Designing a minibinder against an Ig-like domain-containing protein

The target is an Ig-like domain-containing protein from Pleosporaceae.

Target sequence: MDSLPAPFSIEIDGSPISKPASDAQDQTHASTGTEPAVFELKNKRLQCDGHVLARALAEDRSFSPKKVWWFKADTATPIYDVVANKDGDSYQLQFSGAGLMTESGNVYADLMGDNGAKVVLKMQS

Starting binder sequence: GAEETRRERDRIDGQMRTLSMALRRVREGPDKSRATAALAEAIKAEKRRLYRAYWEVDEELAALKAQ

In silico complex, binder last:
């Protein structure tokens, strides 16, 4: 699914992904916090308030977790698509074959699935 | 050419998405047997192979675009 029907927040092990800082530069590392970001998934872009959450195409060539970044919505930086798969009564996001995780409050893509983080999309009706 | 190479990269990405769903189902399922653990390890091994293939194709695509 390239789009989802309603806005949502994302919790990773119970902690919501927080809004980007208002002065965030392009390619700023995403984190969890107390002020949840509200996302829309439209045309393979995970959008929040003039930004997108994504992996950069330029990553080190390893199987380690990869940083998940805020980019400006008009970024010139090449980024991976984000898609959703239906998962019972909810959805699972895929960052080019990877689910999400956190380490020390920072958001990563778990390429090998070793972390086992519980990711929940809180859909707004 | 570059278009064919980009399509190959996209095919590998699709295979990665499929394996990631399969791995999640195995790990979140109730069965914790040795056979199920072996299946999870096999899926991870195939994911590693696909990541390496993806990187090679992406490098080829970059080289073609520089011509």
């Amino acid at each position: 699914m390239d789009s989802l029907p309603a806005p949502f927040s994302i919790e990773i092990d119970g902690s919501p992904i927080s809004k980007p800082a208002s002065d965030a530069q392009d390619q700023t590392h995403a984190s969890t916090g107390t002020e949840p970001a509200v996302f829309e998934l439209k045309n393979k872009r995970l959008q929040c308030d003039g930004h997108v959450l994504a992996r950069a195409l330029a990553e080190d060539r390893s199987f380690s977790p990869k940083k998940v970044w805020w980019f400006k919505a008009d970024t010139a930086t090449p980024i991976y698509d984000v898609v959703a798969n239906k998962d019972g009564d909810s959805y699972q996001l895929q960052f080019s074959g990877a689910g999400l995780m956190t380490e020390s409050g920072n958001v990563y893509a778990d390429l090998m699935g070793d972390n086992g983080a519980k990711v929940v999309l809180k859909m707004q009706s | 050419g570059a278009e064919e190479t980009r399509r190959e990269r996209d095919r590998i990405d699709g295979q990665m998405r499929t394996l990631s769903m399969a791995l999640r189902r195995v790990r979140e399922g109730p069965d914790k047997s040795r056979a199920t653990a072996a299946l999870a390890e096999a899926i991870k091994a195939e994911k590693r192979r696909l990541y390496r293939a993806y990187w090679e194709v992406d490098e080829e695509l970059a080289a073609l675009k520089a011509q």

However plausible they seem, the structures and binding outcomes described here are computed predictions, not measurements.

Round 1. Met16Ile, in the binder's first helix, would impair recognition of the target. True? Result: Not true; recognition is predicted to improve. Met16 only grazes target Gly97, and the shorter, branched isoleucine makes no lasting target contact in this model, so the contacts do not explain the gain. This variant becomes the parent, the best design so far, on which further mutations are made and judged.

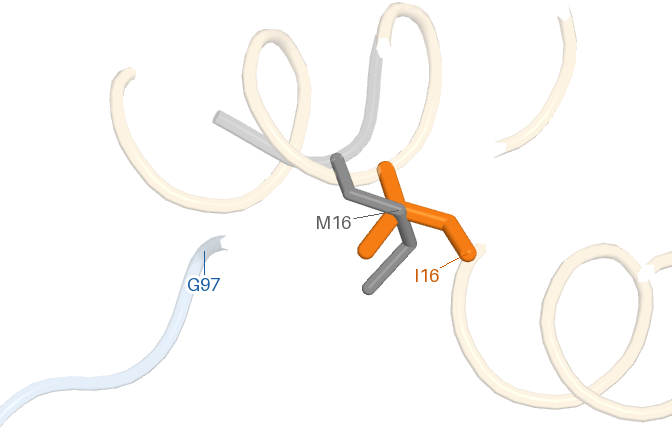
Met16Ile near target Gly97, with the old side chain in gray, the new one in orange and the target in blue. Throughout, dashed lines are the polar contacts of just the one model drawn; only those that persist from model to model count as bonds in the text.

Round 2. Is binding preserved, improved, or reduced following Arg9His in the first helix and Arg48Lys in the second? Result: Predicted binding is preserved. His9 gives up a marginal contact with target Leu57. Lys48 lies against target Phe63 and Met112 as arginine did, probably because both have a long hydrocarbon stem, and binder Lys47 also settles against Met112. Neither mutation is kept.

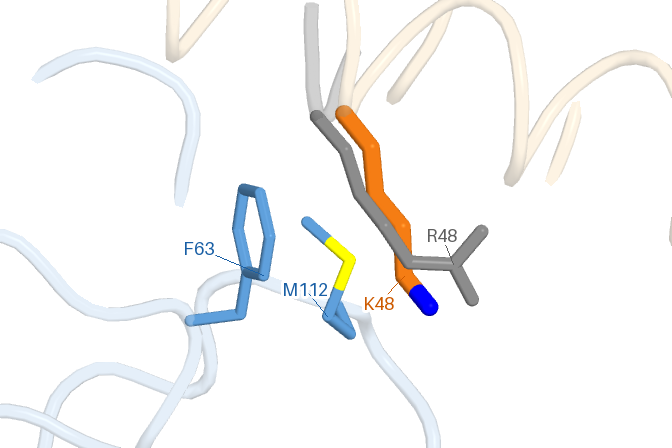
Arg48Lys beside target Phe63 and Met112.

Round 3. Which direction does binding move with Asp13Ser in the first helix and Trp55Lys in the second? Result: Sharply downward, by prediction. In the parent, Asp13 hydrogen-bonds to target Ser96, while Trp55 covers target Arg61, Ser62 and Phe63 and makes a backbone hydrogen bond to Arg61. The variant cannot be placed reliably on the target. Trading a broad ring for a positive charge near Arg61 is a plausible cause, though the two mutations are not separated. The parent stays.

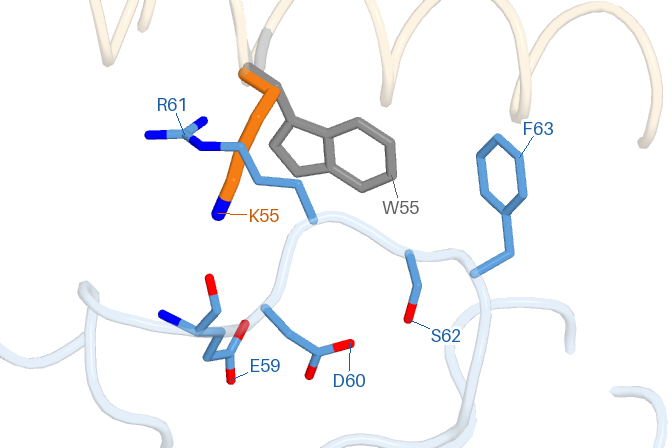
Trp55Lys laid onto the parent's pose, near target Arg61, Ser62 and Phe63.

Round 4. Do Arg27Tyr in the first helix and Arg52Phe in the second weaken the interaction? Result: Yes, they weaken the modelled interaction. Arg27 forms a salt bridge with target Asp114 and hydrogen-bonds to the backbone of target Met112 and Gly113; uncharged Tyr27 merely rests against Asp114. Position 52 touches target Phe63 either way. Binder Leu23 and Lys44 gain packing on the Gly113–Asp114 stretch, while binder Tyr51 loses Met112. The missing polar bonds may outweigh the new packing, and the pair is dropped.

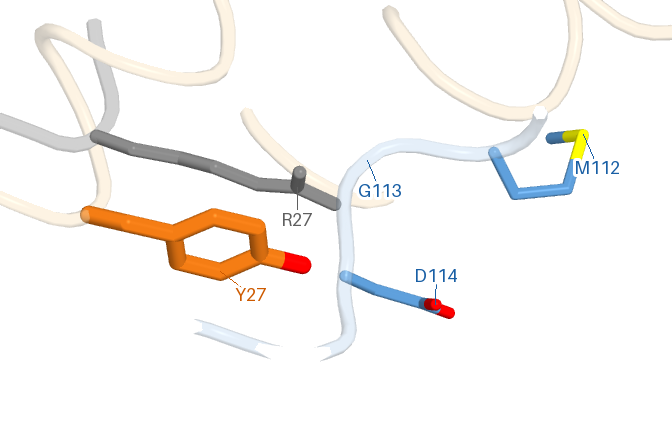
Arg27Tyr beside target Met112, Gly113 and Asp114.

Round 5. Do Arg27Trp and Trp55Asp render the binder less effective? Result: Yes, it is predicted to bind far less effectively. No dependable bound structure emerges. Tryptophan cannot reproduce the salt bridge from Arg27 to target Asp114, and aspartate lacks the surface that Trp55 spreads over target Arg61, Ser62 and Phe63. The pair probably loosens the hold on two target loops at once, and it is not kept.

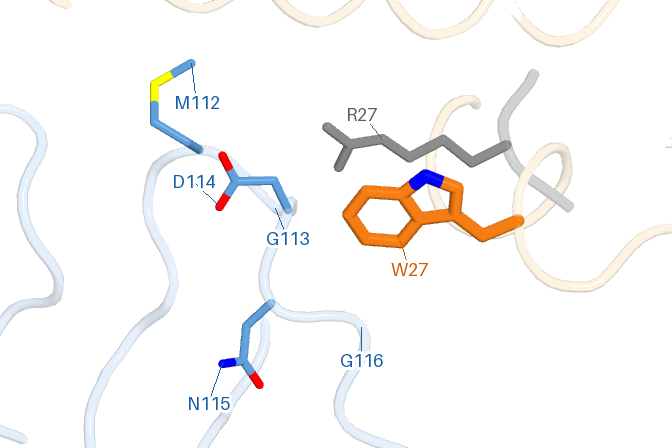
Arg27Trp with the target segment from Met112 to Gly116.

Round 6. Can Tyr51Asp, in the second helix, be regarded as beneficial for engaging the target? Result: No, it is predicted to be highly detrimental. Tyr51 nestles against target Phe63, Leu111 and Met112, whereas the variant has no trustworthy placement. A short, charged side chain would leave this hydrophobic patch poorly covered and be costly to remove from water. The parent retains Tyr51.

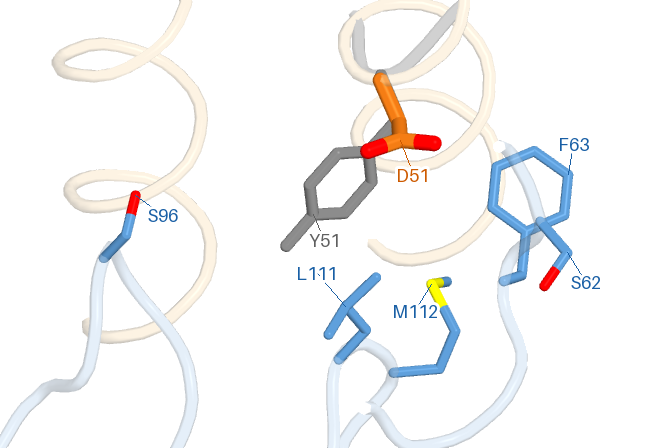
Tyr51Asp laid onto the parent's pose, near target Phe63, Leu111 and Met112.

Round 7. Asp13His with Trp55Tyr would impair recognition of the target. True? Result: True, predicted recognition is impaired. His13 keeps the hydrogen bond to target Ser96, adding packing and a bond to its backbone. Tyr55 still covers target Arg61, Ser62 and Phe63, but its hydrogen bond shifts from Arg61 to the Ser62 backbone. Binder Glu59 gains packing against Arg61, and binder Lys44 loses contact with target Met112. These contacts do not clearly explain the decline. The parent is unchanged.

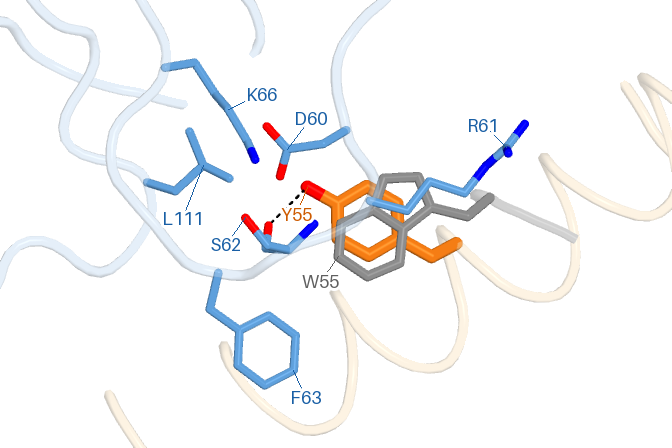
Trp55Tyr with target Arg61, Ser62 and Phe63.

Round 8. Is binding preserved, improved, or reduced following Tyr51Trp and Trp55Phe? Result: Greatly reduced, according to the prediction. Trp51 keeps target Phe63 and Leu111 and hydrogen-bonds to the Leu111 backbone, but both it and binder Lys44 lose target Met112. Phe55 retains the packing of Trp55 and reaches Leu111, yet lacks the backbone bond to target Arg61. Ring size and shape seem to matter, although neither mutation can be blamed alone. Both are discarded.

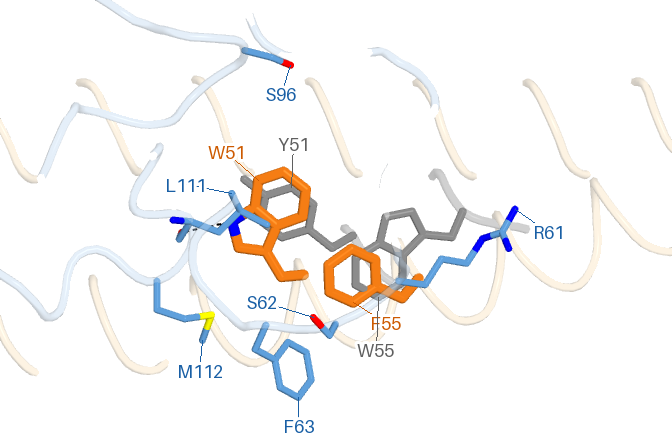
Tyr51Trp and Trp55Phe with target Arg61, Phe63, Leu111 and Met112.

Round 9. Which direction does binding move with Arg17Phe in the first helix and Glu59Gln in the second? Result: Predicted binding moves downward. Position 17 exchanges target Ser96 for Asn85, Gln92, Gln94 and Gly97, while position 59 still only brushes target Arg61. Among other shifts, binder Lys47 gains contact with target Met112, but binder Asp13 loses its hydrogen bond to Ser96 and binder Arg24 leaves Gln92. The bulky ring may make its contacts at its neighbours' expense, and the lost charge near Arg61 could also count. The parent stands.

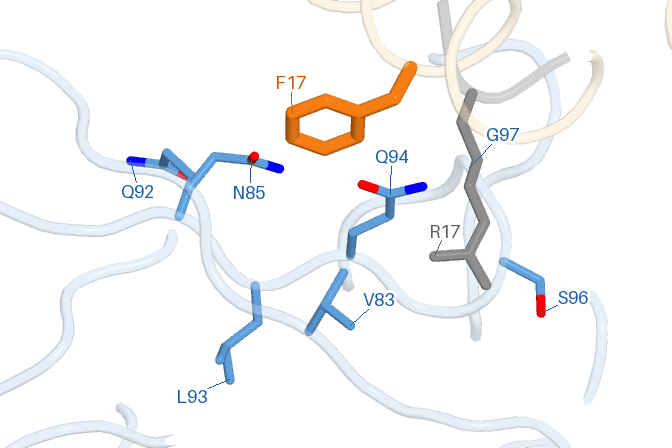
Arg17Phe among target Asn85, Gln92, Gln94, Ser96 and Gly97.

Round 10. Do Arg27Ile and Arg48Trp weaken the interaction? Result: Yes, the computed interaction is much weaker. The variant's position on the target is too uncertain to assign contacts. Isoleucine cannot supply the polar bonds from Arg27 to target Met112, Gly113 and Asp114, and a rigid tryptophan may fit poorly where flexible Arg48 lies along target Phe63 and Met112. Neither is carried forward.

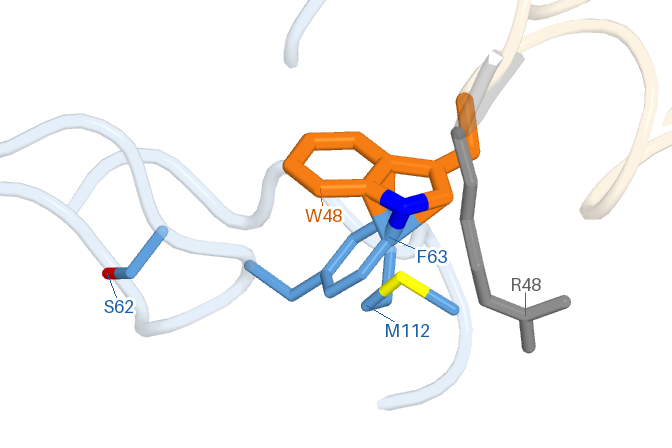
Arg48Trp near target Ser62, Phe63 and Met112.

Round 11. Do Asp13Gln and Glu59Asp render the binder less effective? Result: No, it is expected to bind more effectively. Gln13 preserves the hydrogen bond to target Ser96. Asp59 forms a salt bridge with target Arg61, which the longer glutamate hardly touched, and binder Glu28 no longer sits close to the like-charged target Asp87. Better charge pairing may explain the gain, though either mutation could contribute. Both enter the parent.

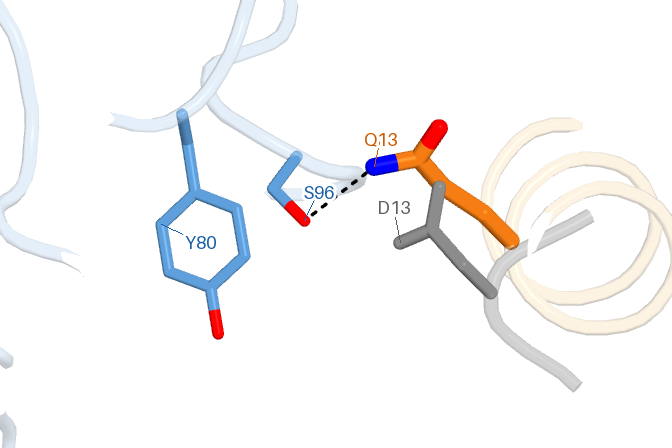
Asp13Gln near target Tyr80 and Ser96.

Round 12. Can Arg17Gly be regarded as beneficial for engaging the target? Result: Yes, it is predicted to be beneficial. Glycine gives up the side-chain packing against target Gln94 but keeps the backbone hydrogen bond to it. Binder Gln13 gains packing against target Ser96 and binder Tyr51 bonds to the backbone of target Leu111, while binder Arg27 loses its bond to target Met112. Removing bulk may let the helices seat better. Gly17 joins the parent.

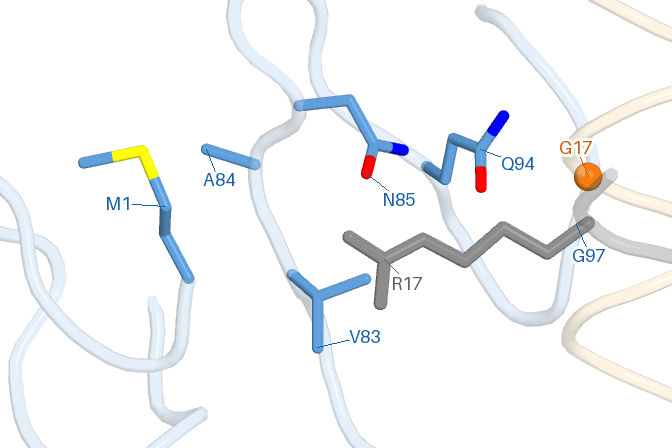
Arg17Gly with target Val83, Asn85, Gln94 and Gly97.

Round 13. Gln13Pro with Arg52Met would impair recognition of the target. True? Result: Not true; modelled recognition improves. Position 13 still leans on target Ser96, and position 52 on target Phe63, so the contacts offer no clear reason. Methionine may be a better nonpolar partner for that ring, and proline, which often strains a helix, is evidently accommodated here. The two pass into the parent together.

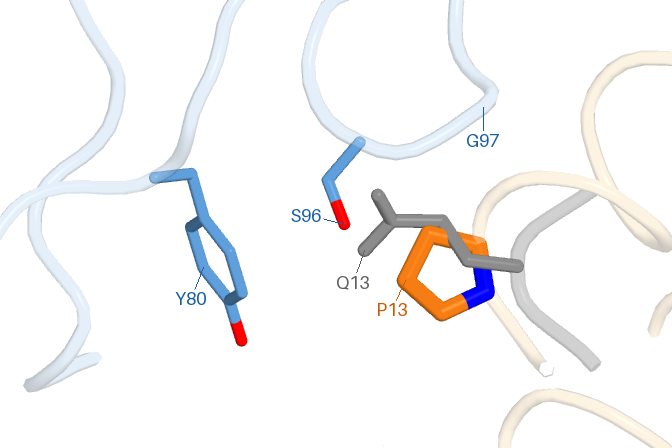
Gln13Pro beside target Tyr80, Ser96 and Gly97.

Round 14. Is binding preserved, improved, or reduced following Pro13Glu and, in the second helix, Tyr54Met? Result: Preserved, as far as the prediction shows. Glu13 adds a hydrogen bond to the packing against target Ser96, while Met54 loses target Tyr80 and only skims Ser96. Binder Arg9 picks up Tyr80, and target Arg61 gains a backbone bond from binder Trp55 but loses a salt bridge with binder Asp58. Gains and losses may cancel, and the parent stays.

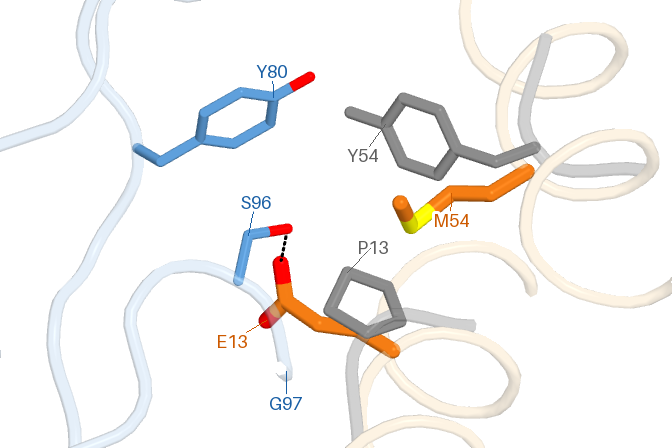
Pro13Glu and Tyr54Met with target Tyr80, Ser96 and Gly97.

Round 15. Which direction does binding move with Arg24Leu, in the first helix? Result: Nowhere; predicted binding stays about flat. Leucine keeps the contact with target Gln92 but forfeits the salt bridge to target Asp87. That charge pair appears to add little, perhaps because water competes for it. The parent keeps Arg24.

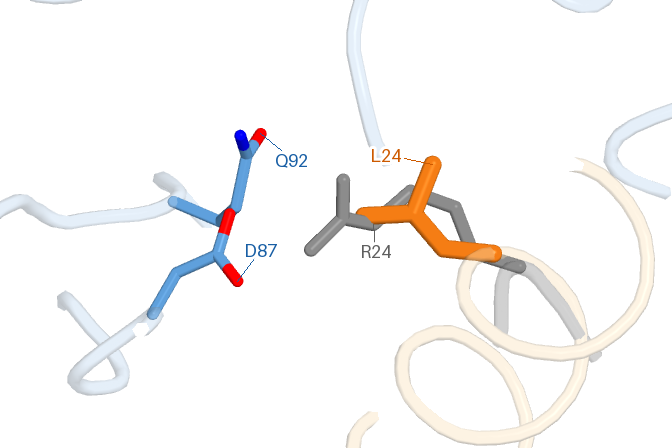
Arg24Leu beside target Asp87 and Gln92.

Round 16. Does Tyr51Phe weaken the interaction? Result: No, the modelled interaction is essentially unaffected. Removing the hydroxyl costs the hydrogen bond to the backbone of target Leu111, but the ring still meets target Phe63, Leu111 and Met112. Binder Arg25 also gains a salt bridge with target Asp87. Set beside Tyr51Asp, this suggests that the ring matters more than its hydroxyl. The mutation is not adopted.

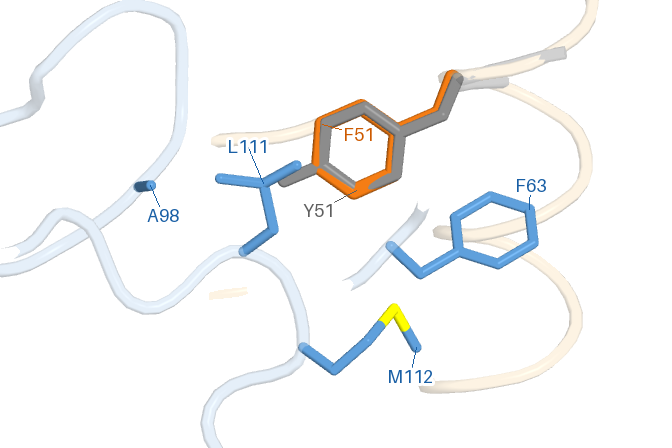
Tyr51Phe with target Phe63, Ala98, Leu111 and Met112.

Round 17. Do Leu23Trp and Arg24Thr, neighbours in the first helix, render the binder less effective? Result: No, it is predicted to be about equally effective. Where Leu23 scarcely reaches target Met112, Trp23 rests on target Gly113 and hydrogen-bonds to its backbone. Thr24 loses both target Asp87 and Gln92. The changes may offset each other, or each may matter little. The parent is retained.

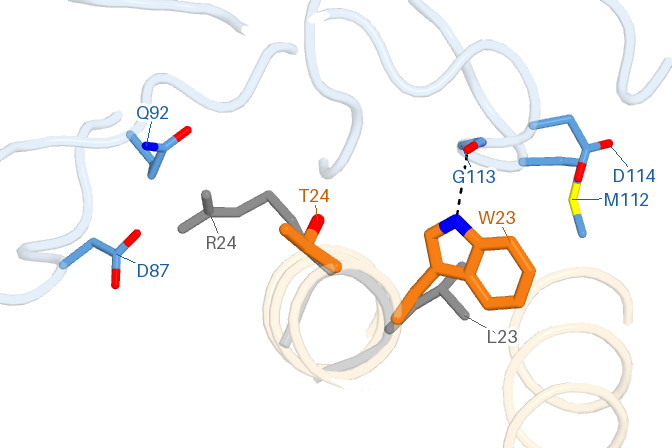
Leu23Trp and Arg24Thr with target Asp87, Gln92, Met112 and Gly113.

The best design overall is the parent from round 13. It carries Asp13Pro, Met16Ile, Arg17Gly, Arg52Met and Glu59Asp relative to the start, and is predicted to bind far better, with a confidently modelled interface.

Final binder sequence: GAEETRRERDRIPGQIGTLSMALRRVREGPDKSRATAALAEAIKAEKRRLYMAYWEVDDELAALKAQ

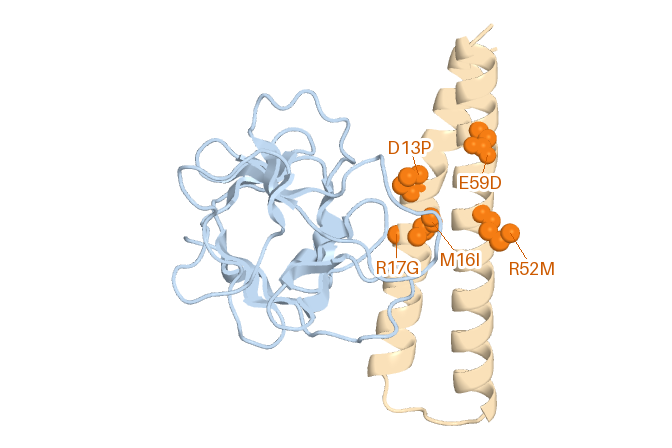
The final complex, with the target in pale blue, the binder in pale orange and side chains that differ from the start as orange spheres.

The predictions favor a binder that covers the target's hydrophobic Phe63, Leu111 and Met112. Binder position 51 suits tyrosine or phenylalanine, supported by tryptophan at 55 and flexible side chains nearby: arginine or lysine at 48 and methionine at 52. Around this patch, they favor matched charges, with binder Arg27 and Lys44 meeting target Asp114, and binder Asp58 and Asp59 meeting target Arg61, although positions 44 and 58 are not varied.

In the binder's first helix, the predictions favor isoleucine at 16 and glycine at 17, while position 13 accepts several side chains and position 24 can do without its charge. They argue against aspartate at 51. With less certainty, because these mutations come in pairs, they also argue against replacing Arg27 or Trp55, placing tryptophan at 48 or 51, or putting a bulky ring at 17.